The target is a Nudix hydrolase domain-containing protein from Bacillales.

Target sequence: MGQIVKQKVLAYITRKNEGKTELLVFSHKDHPQAGLQVPGGGVEDDELLIDALYREIEEETGLKRDELQLQGKLHKQMYYSEDRSKYYERNFFHLALKRPVENEWDYTVESDGKDDGLRFHFEWRPIEEASKLAADMDNAVDWLEQA

Starting nanobody sequence, numbered sequentially: QVQLVESGGGLVQAGGSLRLSCAASGRTDGVGEMGWYRQAPGKQRELVAAILLFGRIVYGDFVKGRFTISRGNAKNTVYLQMNSLSVEDTAVYYCAAIDADFDGFYAFYEKFYKYWGQGTQVTVSS

Backbone model:
């Protein structure tokens, strides 16, 4: 019975810096032991994956849709949560940055949900060093080298 | 309605061990990842341990390897094995669970915990 599938999107936002591809990652300022993550979140009922992708990026990073160029979908990861008795579908997308941004910055989440006000610290990591993200979020990094 | 029920608290001598248990009952379809918090008199409630998505385990800094959180065989059951207890561990220990509407990765933030047990007293004597 696989009817209960919750969809999520994750954003691999990249830039070129001195010939190297770098990935945007963040940490939780108030809880750095949570590890490094990429932007993402849940897809709402009747919401298209692409719309959820841009919504979560804006809420969590402040980057708007016109600052990003969608490169494509990299990978779909399925997993089962025993604590919740639900299947989750993670959809990893590649987006390229269209304009220069800072090498690091702090951002306070702006959303209607309980995550409003969480404080994130953003930085760039070469994709060769983007392993060991929290919650298996580096699952699709190998597909970035093929895109 | 969801009830989280803790057990296993009590009086123990310094250096001793206790094992806390927690089980959720009732309408558990909204119960997410579970963990343990504690509150000593006059202090703020603080995270002891939680099991996150993909089985990652986090502990409060004060634990220093002395405590182990684990899942039980029954759904929505967690344990806390506490070893090498000291007087500073004296507190009410709460089982808690996040709302399943949120990613299980938010268990670092107390505000995402929707369900709380009544607490079980742990008293460590010198």

All structures and binding outcomes here come from computational prediction, not measurement.

## Mutant 1

Gly32His replaces a CDR1 glycine that grazes target Asp83 and Arg84, and Tyr106His a CDR3 ring resting on target Leu118. With both mutations, predicted binding roughly matches that of the parent sequence, which is retained. His32 hydrogen-bonds to target Arg84, but the pose shifts, binder Glu33 loses its salt bridge to that arginine, and His106 makes little contact. Gains and losses may cancel.

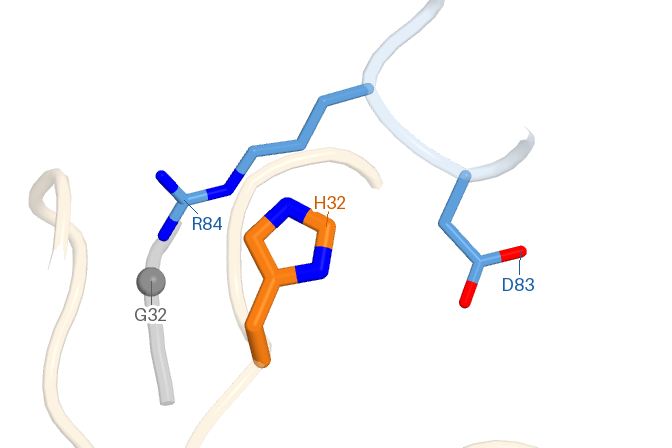
Gly32His near target Asp83 and Arg84, with the old side chain gray, the new one orange and target residues blue. The close-ups each come from a single predicted structure, whose polar contacts are dashed; some don't hold up in repeat predictions, and the text doesn't count them.

## Mutant 2

Glu33Tyr removes the salt bridge to target Arg84, while Tyr109Arg replaces a CDR3 ring that hydrogen-bonds to target His28 and contacts His31 and Leu118. Relative to the parent sequence, the pair is predicted to strongly disfavor complex formation and is discarded. No reliable pose emerges, so contacts cannot explain the loss.

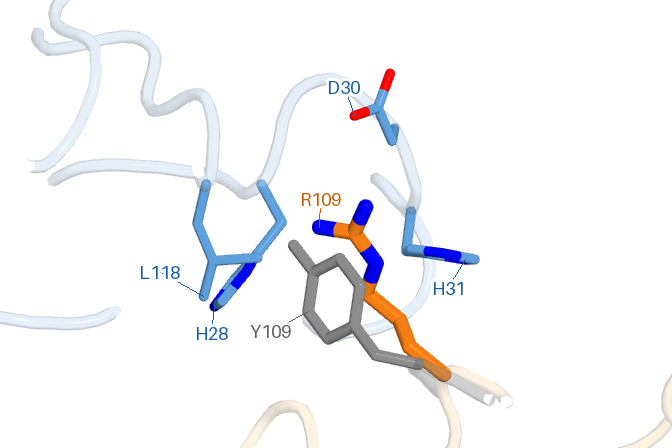
Tyr109Arg, overlaid on the parent pose, near target His28, His31 and Leu118.

## Mutant 3

Leu53Ile alters a CDR2 contact with target Tyr79, and Ile98Gln a CDR3 residue that skims target Arg84. Modeled together, they appear to impair binding severely and are dropped. The binder cannot be placed with confidence, leaving the cause unresolved.

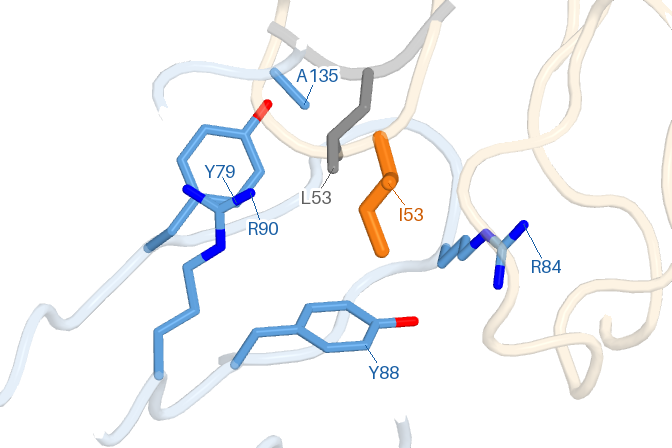
Leu53Ile near target Tyr79, Tyr88 and Ala135.

## Mutant 4

Tyr106Asn removes a ring from target Leu118, and Phe108Leu another from target His31, Gln33 and Ala34. Carrying both, the binder is expected to bind about as well as the parent sequence, which stays. Asn106 hydrogen-bonds to target Asp115, while Leu108 contacts target His28, His31 and Ala34, suggesting that position 108 need not be aromatic.

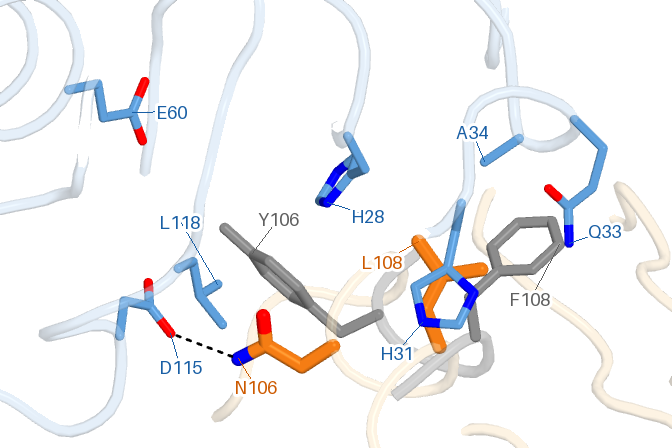
Tyr106Asn and Phe108Leu near target His28, His31, Ala34 and Asp115.

## Mutant 5

Asp99Val removes a CDR3 charge in marginal contact with target Arg84. It seems to leave predicted complex formation unaffected and is not kept. Valine is equally peripheral, which probably explains the tolerance.

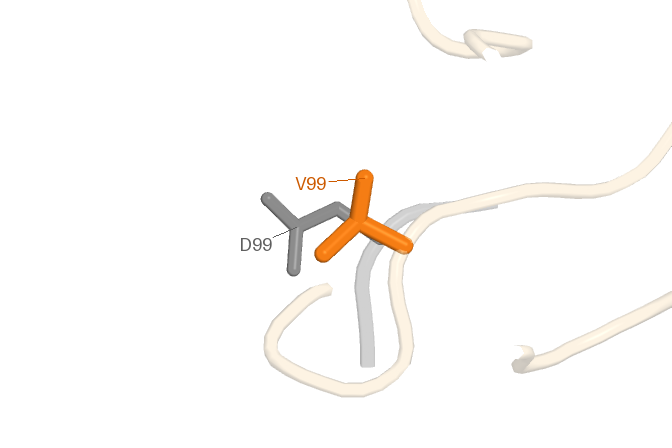
Asp99Val, with no target residue close enough to draw.

## Mutant 6

Glu33Asn neutralizes a partner of target Arg84, and Tyr109Leu removes the ring beside target His28, His31 and Leu118. The modeled pair appears to impair binding greatly and is rejected. No dependable pose is available to explain why. Mutant 2 alters the same positions, so at least one of the original residues probably matters.

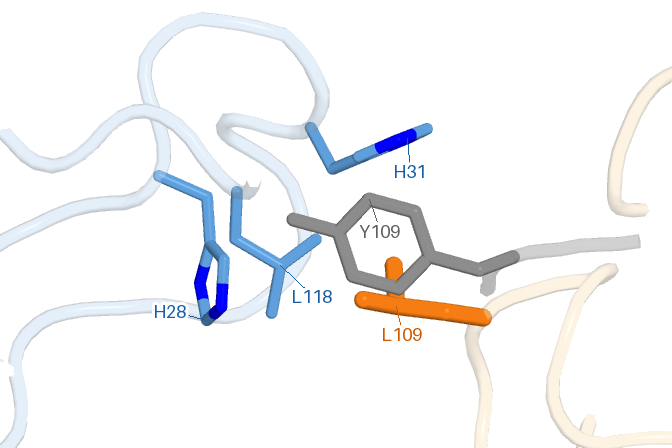
Tyr109Leu near target His28, His31 and Leu118.

## Mutant 7

Ala100Tyr enlarges a CDR3 residue whose backbone hydrogen-bonds to target Arg84. The predicted interaction is comparable to that of the parent sequence, which is retained. Tyr100 loses that bond and only brushes target Lys86, so its ring apparently finds little to engage.

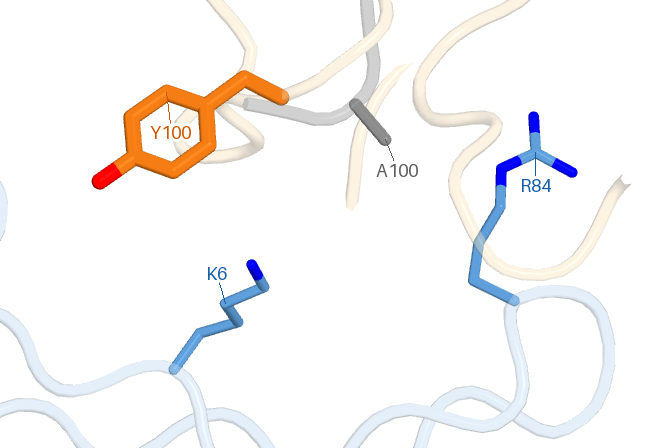
Ala100Tyr near target Lys6 and Arg84.

## Mutant 8

Lys111Trp replaces a CDR3 lysine that hydrogen-bonds to the backbone of target Lys114 and Asp116. Computed complex formation seems unchanged, and lysine stays. Tryptophan keeps the first bond and lies against target Lys114 and Leu118, perhaps offsetting lost hydrogen bonds with nonpolar contact.

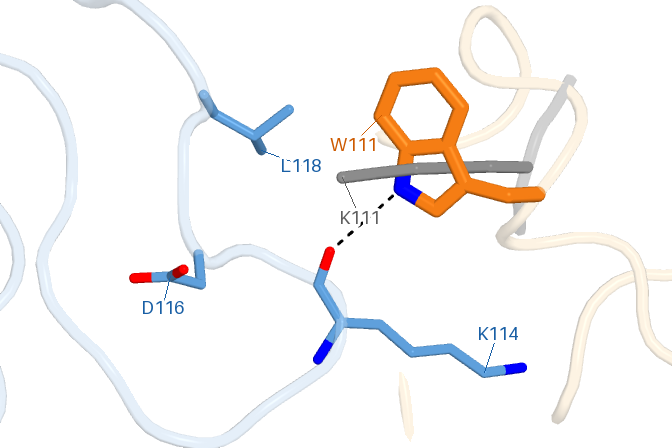
Lys111Trp near target Lys114, Asp116 and Leu118.

## Mutant 9

In CDR2, Phe54Tyr adds a hydroxyl to a ring touching target Tyr79, Arg90, Ala135 and Asp136, while Gly55Asp changes a residue without stable contacts. Modeled together, they appear to enhance binding, and this mutant becomes the parent sequence. Tyr54 keeps most of the packing and forms a backbone hydrogen bond to target Tyr79, which Asp55 also touches and hydrogen-bonds to. Closer engagement of that tyrosine may explain the gain, although the two contributions are not separated here.

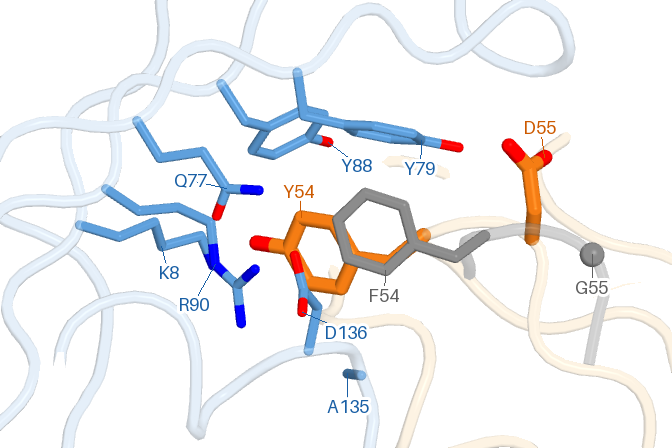
Phe54Tyr and Gly55Asp near target Tyr79, Arg90 and Ala135.

## Mutant 10

Arg56Tyr replaces a CDR2 arginine that hydrogen-bonds to the backbone of target Gln33 and Ala34. Carrying it, the binder forms a stronger predicted interaction than the parent sequence does, and the mutation is adopted. Tyr56 keeps a bond to the target Ala34 backbone and extends its packing to target Ala134 and Ala135. A hydroxyl-bearing ring plausibly suits this patch of small nonpolar side chains and accessible backbone.

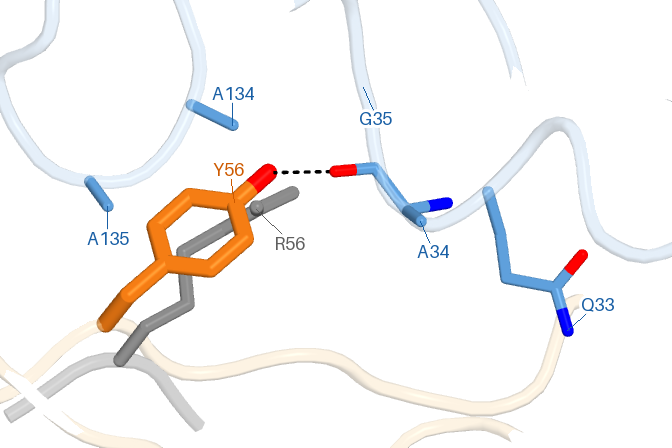
Arg56Tyr near target Ala34, Ala134 and Ala135.

## Mutant 11

Asp55Gly removes a side chain that touches and hydrogen-bonds to target Tyr79. Relative to the parent sequence, the reversion seems neutral for predicted complex formation, and Asp55 stays. Glycine bonds to the same tyrosine through its backbone. Aspartate thus looks dispensable, pointing to Phe54Tyr as the likelier source of the gain in mutant 9.

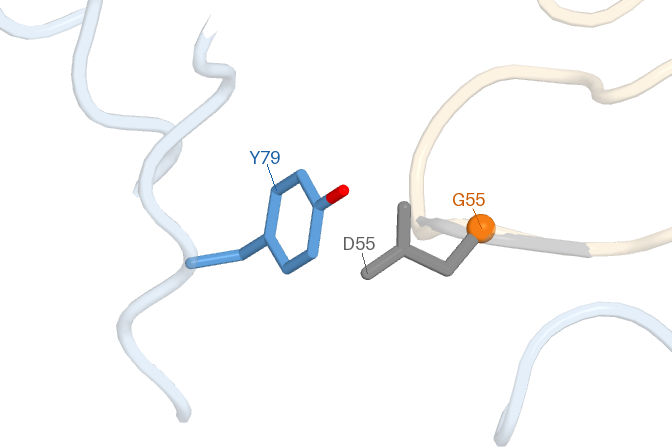
Asp55Gly beside target Tyr79.

## Mutant 12

Tyr56Met replaces the ring on target Ala34, Ala134 and Ala135, while Asp103Tyr removes a CDR3 salt bridge to target Lys8. In the model, the pair sharply impairs binding and is discarded. Met56 loses the bond to the target Ala34 backbone and the contact with Ala135, and Tyr103 rests on target Tyr88. Binder Asp55 also disengages from target Tyr79. Packing probably cannot replace the lost polar interactions, though neither mutation is tested alone.

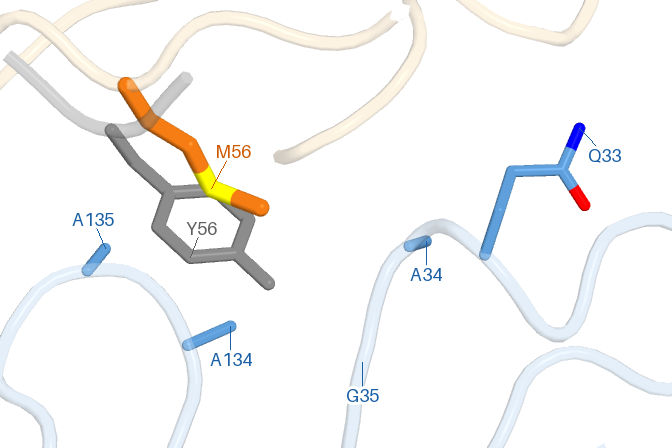
Tyr56Met near target Ala34, Ala134 and Ala135.

## Mutant 13

Leu53Glu and Tyr54Asp place acids where leucine now touches target Tyr88 and tyrosine touches target Tyr79, Tyr88, Arg90 and Ala135. The predicted interaction is far weaker than that of the parent sequence, which is retained. Glu53 and Asp54 form salt bridges with target Lys8 and Arg90, respectively, but much of the ring's packing disappears. The ion pairs probably repay neither that loss nor the cost of stripping water from adjacent carboxylates.

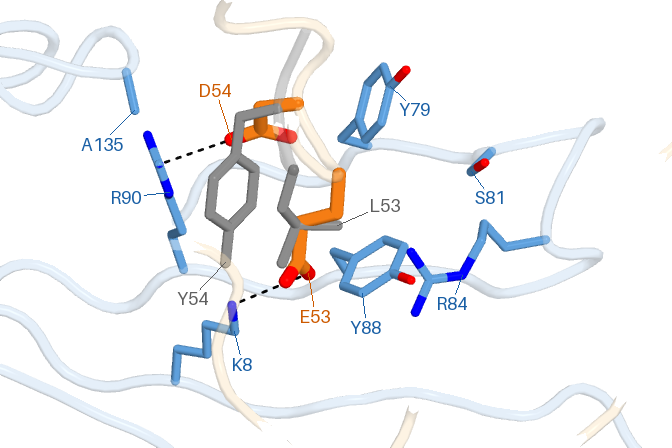
Leu53Glu and Tyr54Asp near target Lys8, Tyr79, Tyr88 and Arg90.

## Mutant 14

In CDR3, Phe108Leu shrinks a residue lying against target His28, His31 and Ala34, and Phe112Tyr modifies a ring resting on target Lys114. Relative to the parent sequence, the pair is predicted to favor complex formation, and both are carried forward. Leu108 preserves the contacts, Tyr112 hydrogen-bonds to the target Lys114 backbone, and binder framework residues Lys75 and Asn76 gain hydrogen bonds to target Asp83. Because Phe108Leu also occurs in the neutral mutant 4, the added hydroxyl is a plausible but unproven cause.

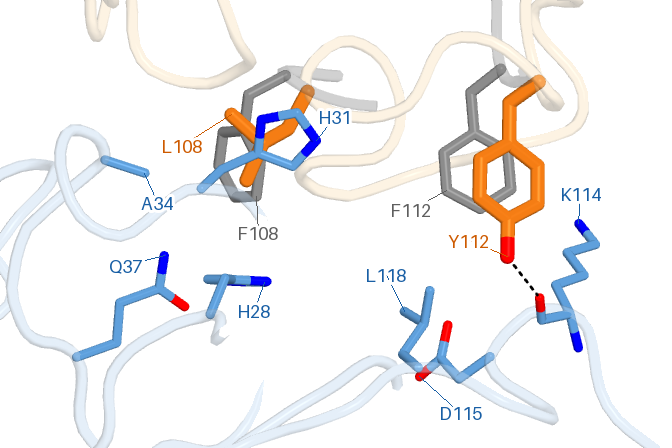
Phe108Leu and Phe112Tyr near target His28, His31, Ala34 and Lys114.

## Mutant 15

Asp101Glu lengthens a CDR3 residue whose backbone hydrogen-bonds to target Lys114. Modeled binding appears unaffected, and aspartate stays. Glu101 scarcely reaches that lysine, and the new framework hydrogen bonds to target Asp83 disappear, suggesting that these bonds contribute little.

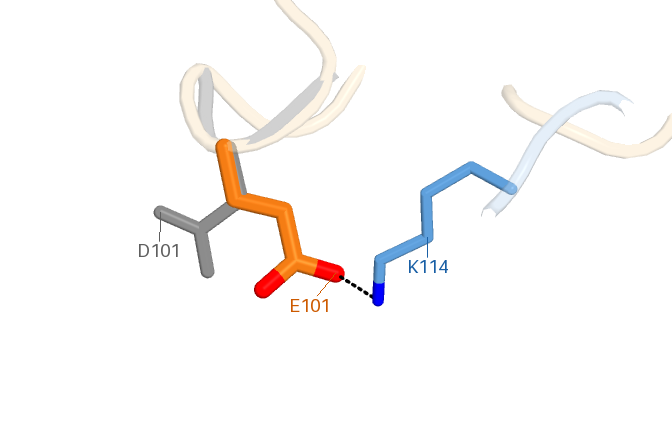
Asp101Glu beside target Lys114.

## Mutant 16

Phe105Ser removes a CDR3 ring from target Gln37, Ala135 and Met137, and Tyr106Asp another from target Lys114 and Asp115. With both, expected binding is similar to that of the parent sequence, which is retained. Ser105 makes little contact, but Asp106 hydrogen-bonds to target His28 and Gln37, possibly compensating for the lost packing.

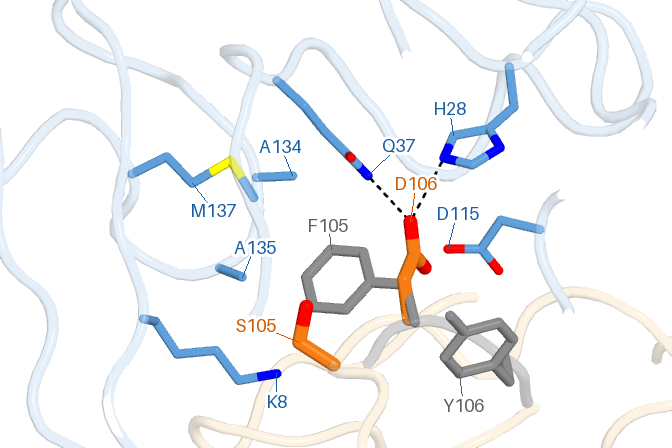
Phe105Ser and Tyr106Asp near target His28, Gln37, Asp115 and Met137.

## Final design and target preferences

The best design is mutant 14, which carries Phe54Tyr, Gly55Asp, Arg56Tyr, Phe108Leu and Phe112Tyr. Its interface is modeled with confidence, and its predicted binding is far better than that of the starting nanobody.

Final sequence: QVQLVESGGGLVQAGGSLRLSCAASGRTDGVGEMGWYRQAPGKQRELVAAILLYDYIVYGDFVKGRFTISRGNAKNTVYLQMNSLSVEDTAVYYCAAIDADFDGFYALYEKYYKYWGQGTQVTVSS

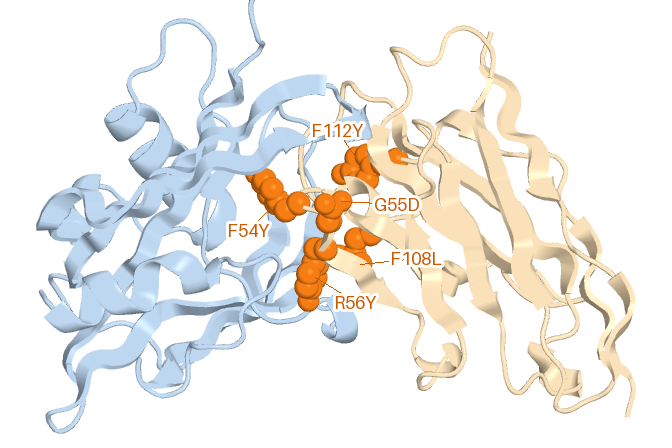
The final complex, with the target pale blue, the binder pale orange and side chains that differ from the start as orange spheres.

In CDR2, the predictions favor broad packing supported by hydrogen bonds: Leu53 against target Tyr88, Tyr54 across target Tyr79, Tyr88, Arg90 and Ala135, and Tyr56 on the target's alanine patch. In CDR3, they favor Asp103 paired with target Lys8 and Lys86, Leu108 and Tyr109 against target His28 and His31, and Tyr112 bonded to the target Lys114 backbone. Binder Glu33 and Arg71 supply complementary charges to target Arg84 and Asp83, respectively. Binder positions 32, 55, 99, 100, 101, 105, 106 and 111 tolerate the substitutions tried.

The predictions argue against acids at binder positions 53 and 54 together, even when salt bridges form. They also advise caution in replacing Glu33 and Tyr109, Leu53 and Ile98, or Tyr56 and Asp103, although each of these large losses comes from a pair of mutations and cannot be assigned to one residue.